# Fitting a helical minibinder to a DUF2218 protein

How does a binder grip a surface that mixes acids, arginines and exposed hydrophobic side chains? Water already solvates the charges well, so covering them usually calls for well-placed partners, while the greasy patches need a close fit. That is the problem posed by this site on a bacterial DUF2218 domain-containing protein. All structures and binding effects here are computed, not measured.

Target sequence: MTRSPRLRDDQVMERIVRPAVDRILRDGELDRLDIIEGRSRNLIDVRITVGDEVLTLPVTVPRADDDEAITEMAEHFFDMLQDEVAESSFAWGELRGQSP

The starting binder has 79 residues in two helices: GKEERQARIEELRVEMQEYRDKIEEKAEELRDIVEGLENEYGDAALDTIEAAMKEYKAEFKVLKIEKRAVFIEIVELRN

Folding the sequences together gives this model.
């Protein structure tokens, strides 16, 4: 039995990273959004540039057929980004992305 | 008074930094573990890598909850 491949970078961006970024960052805040394949294909970093602030967040890369793991990582990434933004100089004290 | 409130905020800022440091330490530990297993075993270690990644996310969740409680107290004292 062949193991399912890991999510590709474009799928990580679409299913894990962009949903959180779109909910938490406001228009005009995001300058760059990069996936950095550093030391592993199973664990990558996402770099988010807002003005002169750079946020680097680890992403554990799920298998492409594991929808539960993908959803869990998307929630995990949202939690990480929410905290980083709330602790940032541009949005200090704001817990963004909470449901209306 | 004001002096006690500022002293408390400073204590909480130190505690916040300790949590930030712990979280970064856990992320770096995970990077080292995953890199090492991939380099030595490749696909043979995938189950072990997945277990390590799941444990990291559980540990992060605990630290995040604790850090957020400290952060909220700082915000309240500054208002």
């Amino acid at each position: 039995m062949t193991r399912s491949p890991r999510l590709r970078d474009d799928q990580v961006m679409e299913r894990i990273v962009r949903p959180a970024v779109d909910r938490i960052l406001r228009d005009g805040e995001l300058d760059r959004l990069d996936i950095i394949e550093g030391r592993s294909r199973n664990l990558i970093d996402v770099r988010i540039t807002v003005g002169d602030e750079v946020l680097t967040l680890p992403v554990t890369v799920p298998r492409a057929d594991d929808d539960e793991a993908i959803t869990e990582m998307a929630e995990h990434f949202f939690d990480m980004l929410q905290d980083e933004v709330a602790e940032s100089s541009f949005a200090w004290g704001e817990l963004r992305g909470q449901s209306p | 008074g004001k002096e006690e409130r500022q002293a408390r905020i400073e204590e909480l800022r130190v505690e916040m930094q300790e949590y930030r440091d712990k979280i970064e330490e856990k992320a770096e530990e995970l990077r080292d573990i995953v890199e090492g297993l991939e380099n030595e075993y490749g696909d043979a270690a995938l189950d072990t890598i997945e277990a390590a990644m799941k444990e990291y996310k559980a540990e992060f969740k605990v630290l995040k909850i604790e850090k957020r409680a400290v952060f909220i107290e700082i915000v309240e004292l500054r208002n």

Each trial makes substitutions in the incumbent, the best binder so far, and is judged against it. Substitutions carry forward only when predicted binding improves.

## Trial 1: K57R and K64M

Q: On binder helix 2, K57 pairs with target E72 and touches H76, while K64 rests against target D79 and D83. What do K57R and K64M do?

A: Predicted binding is improved, and both carry forward. R57 keeps the old contacts, hydrogen-bonds to target T60 and reaches M73; binder M64 keeps lysine's neighbours. Arginine's broader head group may explain the gain, but neither substitution is tested alone.

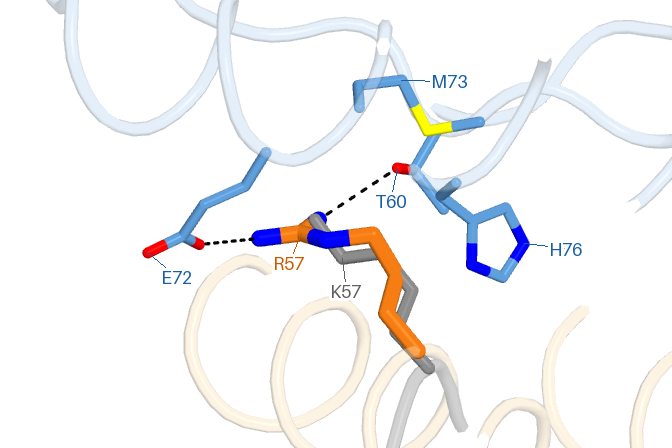
K57R, with the old side chain gray, the new one orange, and target T60, E72, M73 and H76 blue. The close-ups each come from a single predicted structure, whose polar contacts are dashed; a bond that most other predictions lack is treated as absent in the text.

## Trial 2: R78E

Q: Near the end of helix 2, R78 lies against target W92. How does the charge reversal R78E fare?

A: Predicted affinity rises, giving a new incumbent. E78 still touches the tryptophan and now hydrogen-bonds to it. That bond may help, though simply trading arginine for an acid could matter as much.

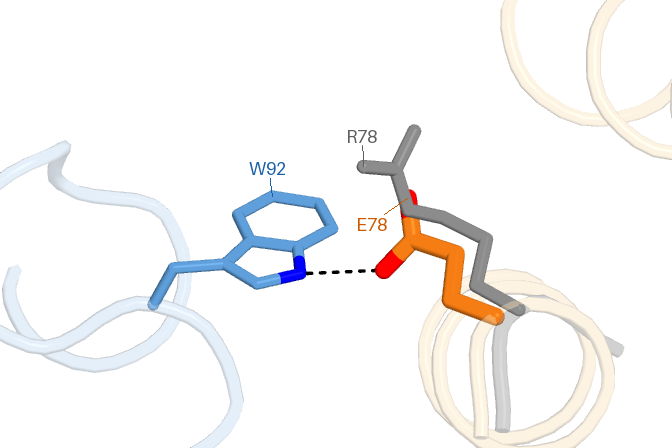
R78E beside target W92.

## Trial 3: E28D and I49L

Q: E28 on helix 1 forms a salt bridge with target R39, and I49 on helix 2 touches target N42. What follows from E28D and I49L?

A: The modelled interface deteriorates. L49 keeps its contact, but D28 has no stable partner, and binder E50 loses its bridge to target R63. Aspartate may be too short, although leucine could share the blame.

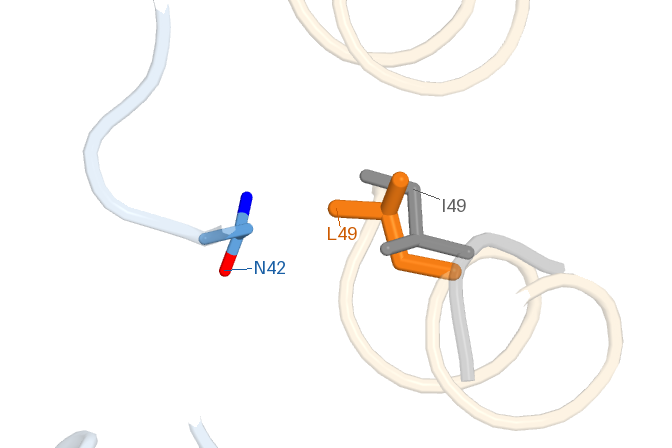
I49L next to target N42.

## Trial 4: R20K and L46K

Q: R20 on helix 1 pairs with target E87, while L46 on helix 2 grazes target R3, R6, N42 and R63. What happens with R20K and L46K?

A: Predicted binding is reduced. K20 preserves the salt bridge, but K46 puts a positive charge near target R3, making repulsion the likely cause.

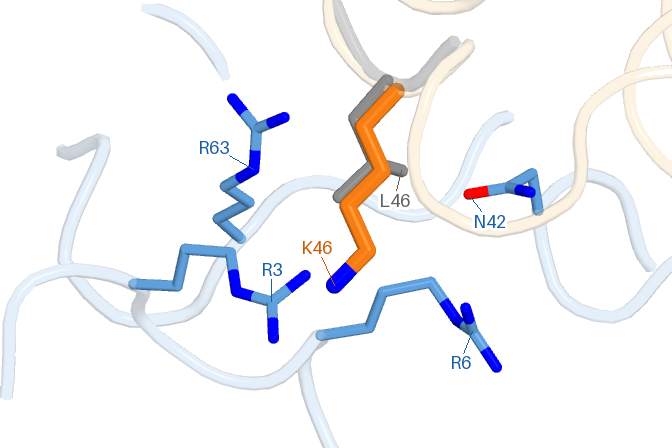
L46K among target R3, R6, N42 and R63.

## Trial 5: R57L and K67H

Q: Binder R57 engages target T60, E72, M73 and H76; farther along helix 2, K67 bridges target D83 and E87. How do R57L and K67H compare?

A: Predicted affinity falls. L57 touches target E72 and H76 without polar bonds, and H67 only hydrogen-bonds to target E87. These acids probably prefer positive partners to leucine and a mostly neutral histidine.

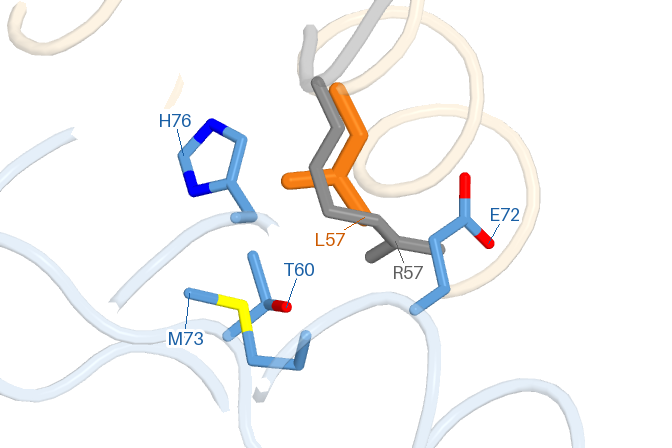
R57L with target T60, E72, M73 and H76.

## Trial 6: R31L and L46M

Q: R31 on helix 1 touches target L43 and pairs with D45, while binder L46 sits at the interface's edge. What comes of R31L and L46M?

A: Predicted binding is essentially unchanged, so the incumbent stays. L31 lies against target R39 and L43, and M46 meets target R3. Added packing may offset the lost salt bridge, or that bridge may contribute little.

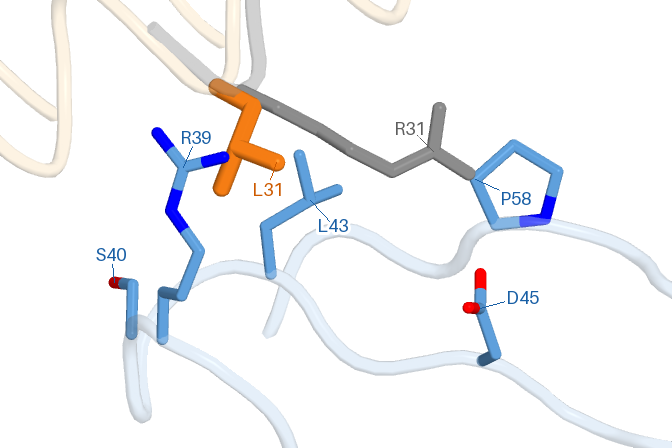
R31L near target R39, L43 and D45.

## Trial 7: E50K

Q: E50 on helix 2 pairs with target loop residues R6 and R63. What does E50K change?

A: Predicted affinity holds about level. K50 finds another partner in target D66, which may compensate for the bridges it gives up.

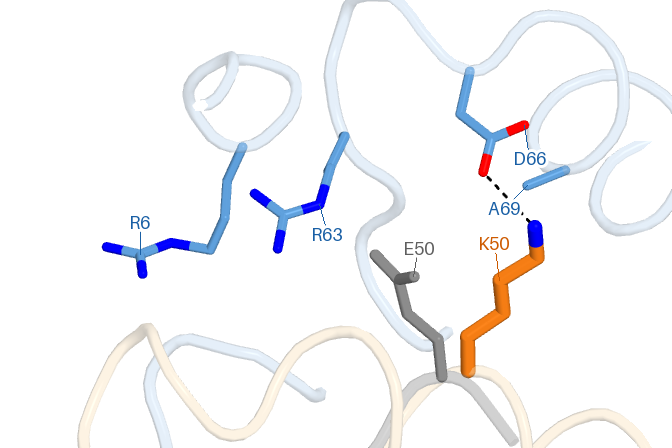
E50K with target R6, R63, D66 and A69.

## Trial 8: F60I and K67V

Q: On helix 2, F60 covers target H76 and M80, and K67 pairs with target D83 and E87. What is the effect of F60I and K67V?

A: Predicted binding is sharply reduced. I60 retains only target H76, and V67 scarcely reaches target E87. Both replacements are short, β-branched residues, so lost reach and lost charge plausibly combine.

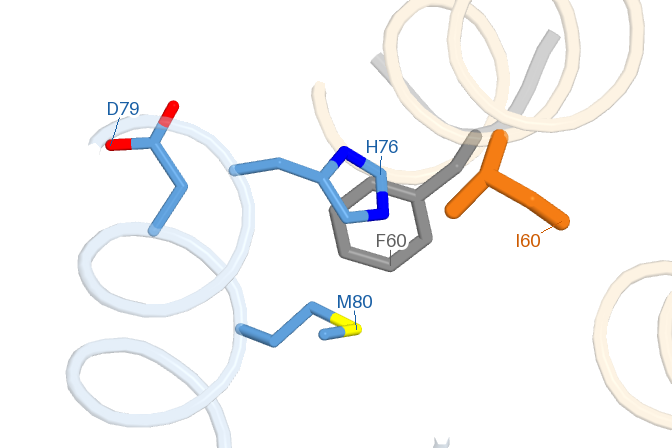
F60I beside target H76, D79 and M80.

## Trial 9: E38Q

Q: E38 on helix 1 hydrogen-bonds to target S40, N42 and the backbone of R41. How does this loop respond to E38Q?

A: There is little change in predicted binding. Q38 bonds only to target N42, while binder E35 trades its bridge with target R39 for a bond to S40. The loop seems to accept alternative polar arrangements.

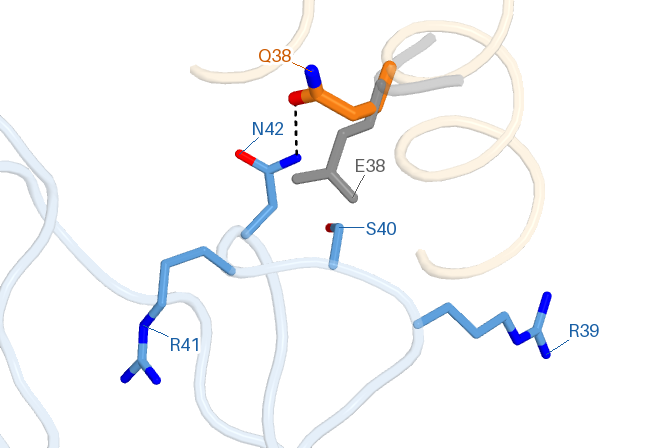
E38Q at target R39, S40, R41 and N42.

## Trial 10: K54Q and I74N

Q: On helix 2, K54 skims target E72 and I74 brushes target W92. Where do K54Q and I74N lead?

A: The modelled interface deteriorates badly. Neither new residue holds a target contact, and binder R68 loses its bridge to target D83. The light original contacts do not explain so large a drop; asparagine, a poor helix former, may disturb the binder itself.

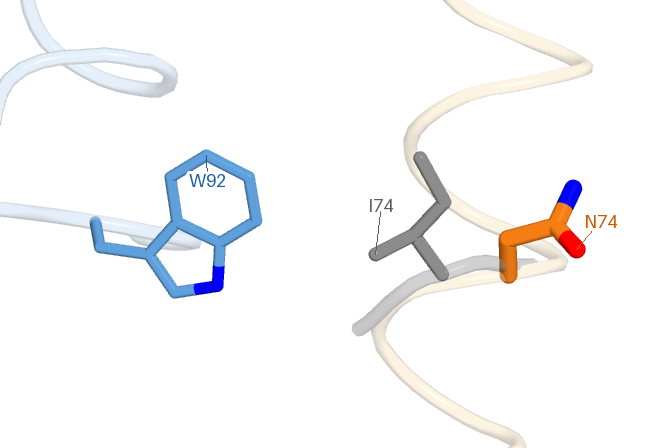
I74N near target W92.

## Trial 11: M53L

Q: M53 on helix 2 lies across target N42 and T60. What does M53L do?

A: Predicted affinity falls. L53 keeps target T60 but loses N42, suggesting that methionine's longer, flexible chain spans this spot better.

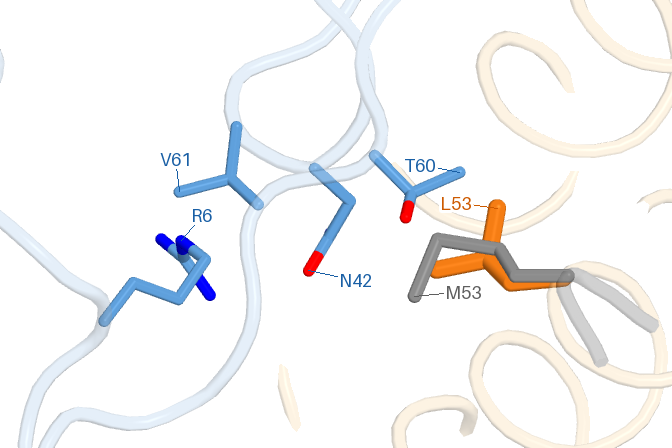
M53L with target R6, N42, T60 and V61.

## Trial 12: R57T and K67F

Q: Binder R57 bonds to target T60 and E72, and binder K67 to target D83 and E87. How do R57T and K67F fare?

A: Predicted affinity falls steeply. T57 merely touches target H76, and F67 rests on target E87. As in trial 5, the likely cost is leaving acids without their countercharges, though the two positions' shares cannot be separated.

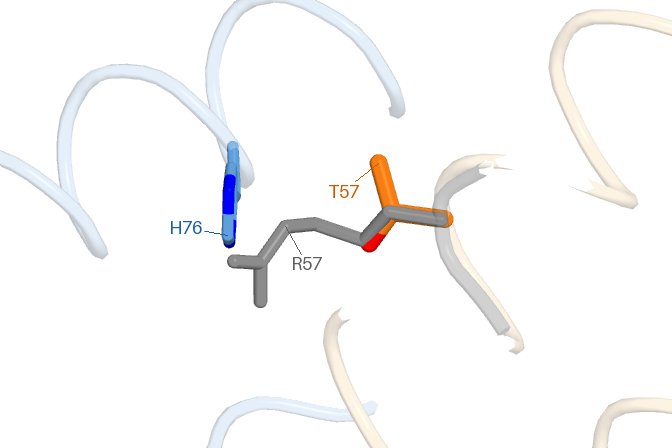
R57T near target H76, with the old binder laid onto the new pose.

## Trial 13: R68L

Q: R68 on helix 2 hydrogen-bonds to target Q82, pairs with D83 and leans on L95. What happens with R68L?

A: Predicted binding is greatly reduced. L68 retains only the contact with target L95. Because this substitution stands alone, it strongly suggests that arginine's polar bonds matter here.

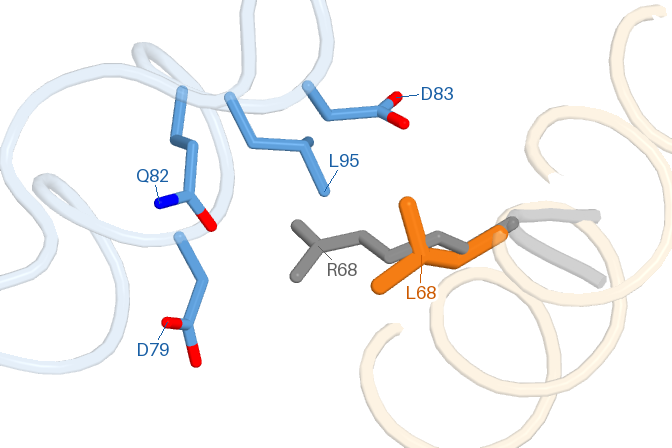
R68L among target D79, Q82, D83 and L95.

## Trial 14: R20K and E78D

Q: Binder R20 pairs with target E87, and binder E78 bonds to target W92. What follows from R20K and E78D?

A: Predicted affinity stays about the same. K20 keeps its bridge, which supports L46K as the problem in trial 4. D78 hardly reaches target W92, so glutamate's hydrogen bond appears dispensable.

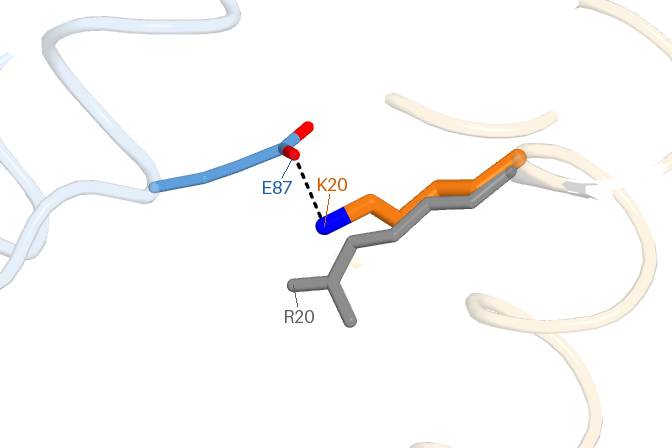
R20K facing target E87.

## Trial 15: R13M and E50D

Q: R13 on helix 1 grazes target W92, while binder E50 bridges target R6 and R63. How do R13M and E50D compare?

A: The modelled interface improves, and this variant becomes the incumbent. M13 settles against target W92, D50 keeps the salt bridges, and binder Y56 gains contact with target T60. Better cover for the tryptophan is a plausible reason, but either substitution could be responsible.

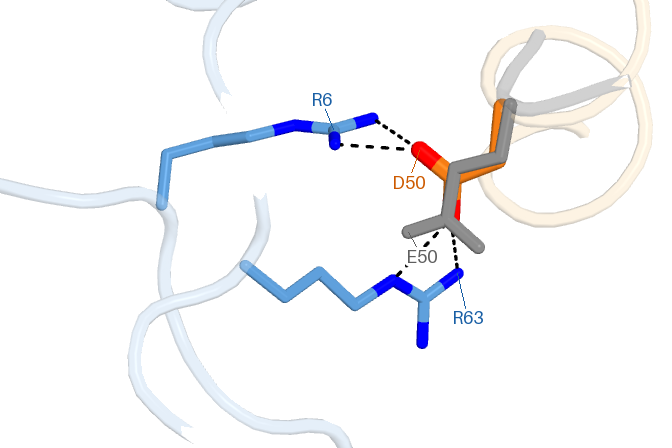
E50D with target R6 and R63.

## Trial 16: L30M and R31Y

Q: On helix 1, L30 and R31 both touch target strand residue L43, and R31 also pairs with target D45. What do L30M and R31Y bring?

A: Predicted binding is effectively unchanged, and neither is kept. Both still touch target L43; M30 adds target T60, and Y31 adds target P58. Again, packing seems able to stand in for the salt bridge.

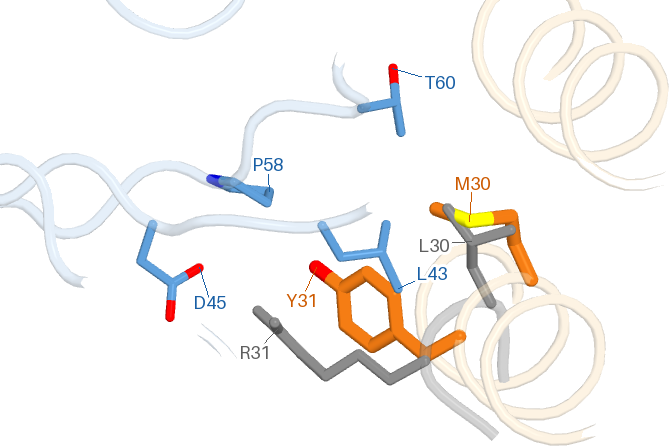
R31Y and L30M with target L43, D45, P58 and T60.

## What this target wants

The best design comes from trial 15 and carries R13M, E50D, K57R, K64M and R78E. Its predicted binding is far better than the start's, and its interface is modelled with confidence.

Final sequence: GKEERQARIEELMVEMQEYRDKIEEKAEELRDIVEGLENEYGDAALDTIDAAMKEYRAEFKVLMIEKRAVFIEIVELEN

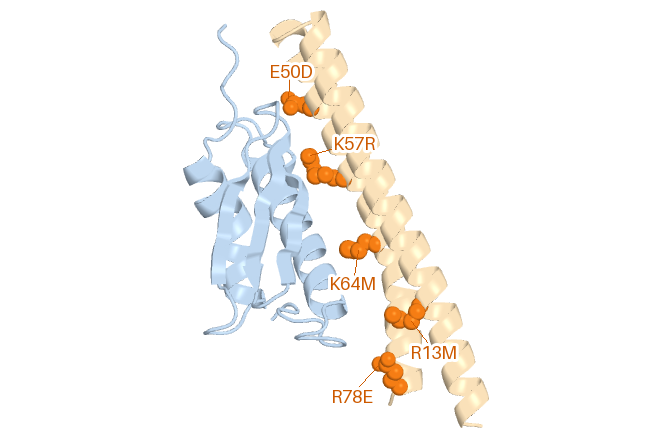
The whole final complex, with the target pale blue, the binder pale orange and side chains that differ from the start as orange spheres.

The predictions favor long, positive side chains on helix 2 facing the target's acids. The clearest case is binder R68, against target Q82 and D83. Paired substitutions also support R57 against target E72, and K67 against target D83 and E87.

They also favor hydrophobic side chains with reach: M53 across target N42 and T60, and probably F60 over target H76 and M80. Binder M13, M16, F71 and E78 surround target W92, although M16 and F71 are never varied. An acid is preferred to arginine at binder position 78, while positions 20, 31, 38 and 50 appear more tolerant.

The predictions argue against removing the positive charges at binder positions 57, 67 and 68, or shortening the side chains at 53 and 60. More tentatively, they disfavor lysine at 46 beside the target's arginines, and they penalize the pairs E28D with I49L and K54Q with I74N.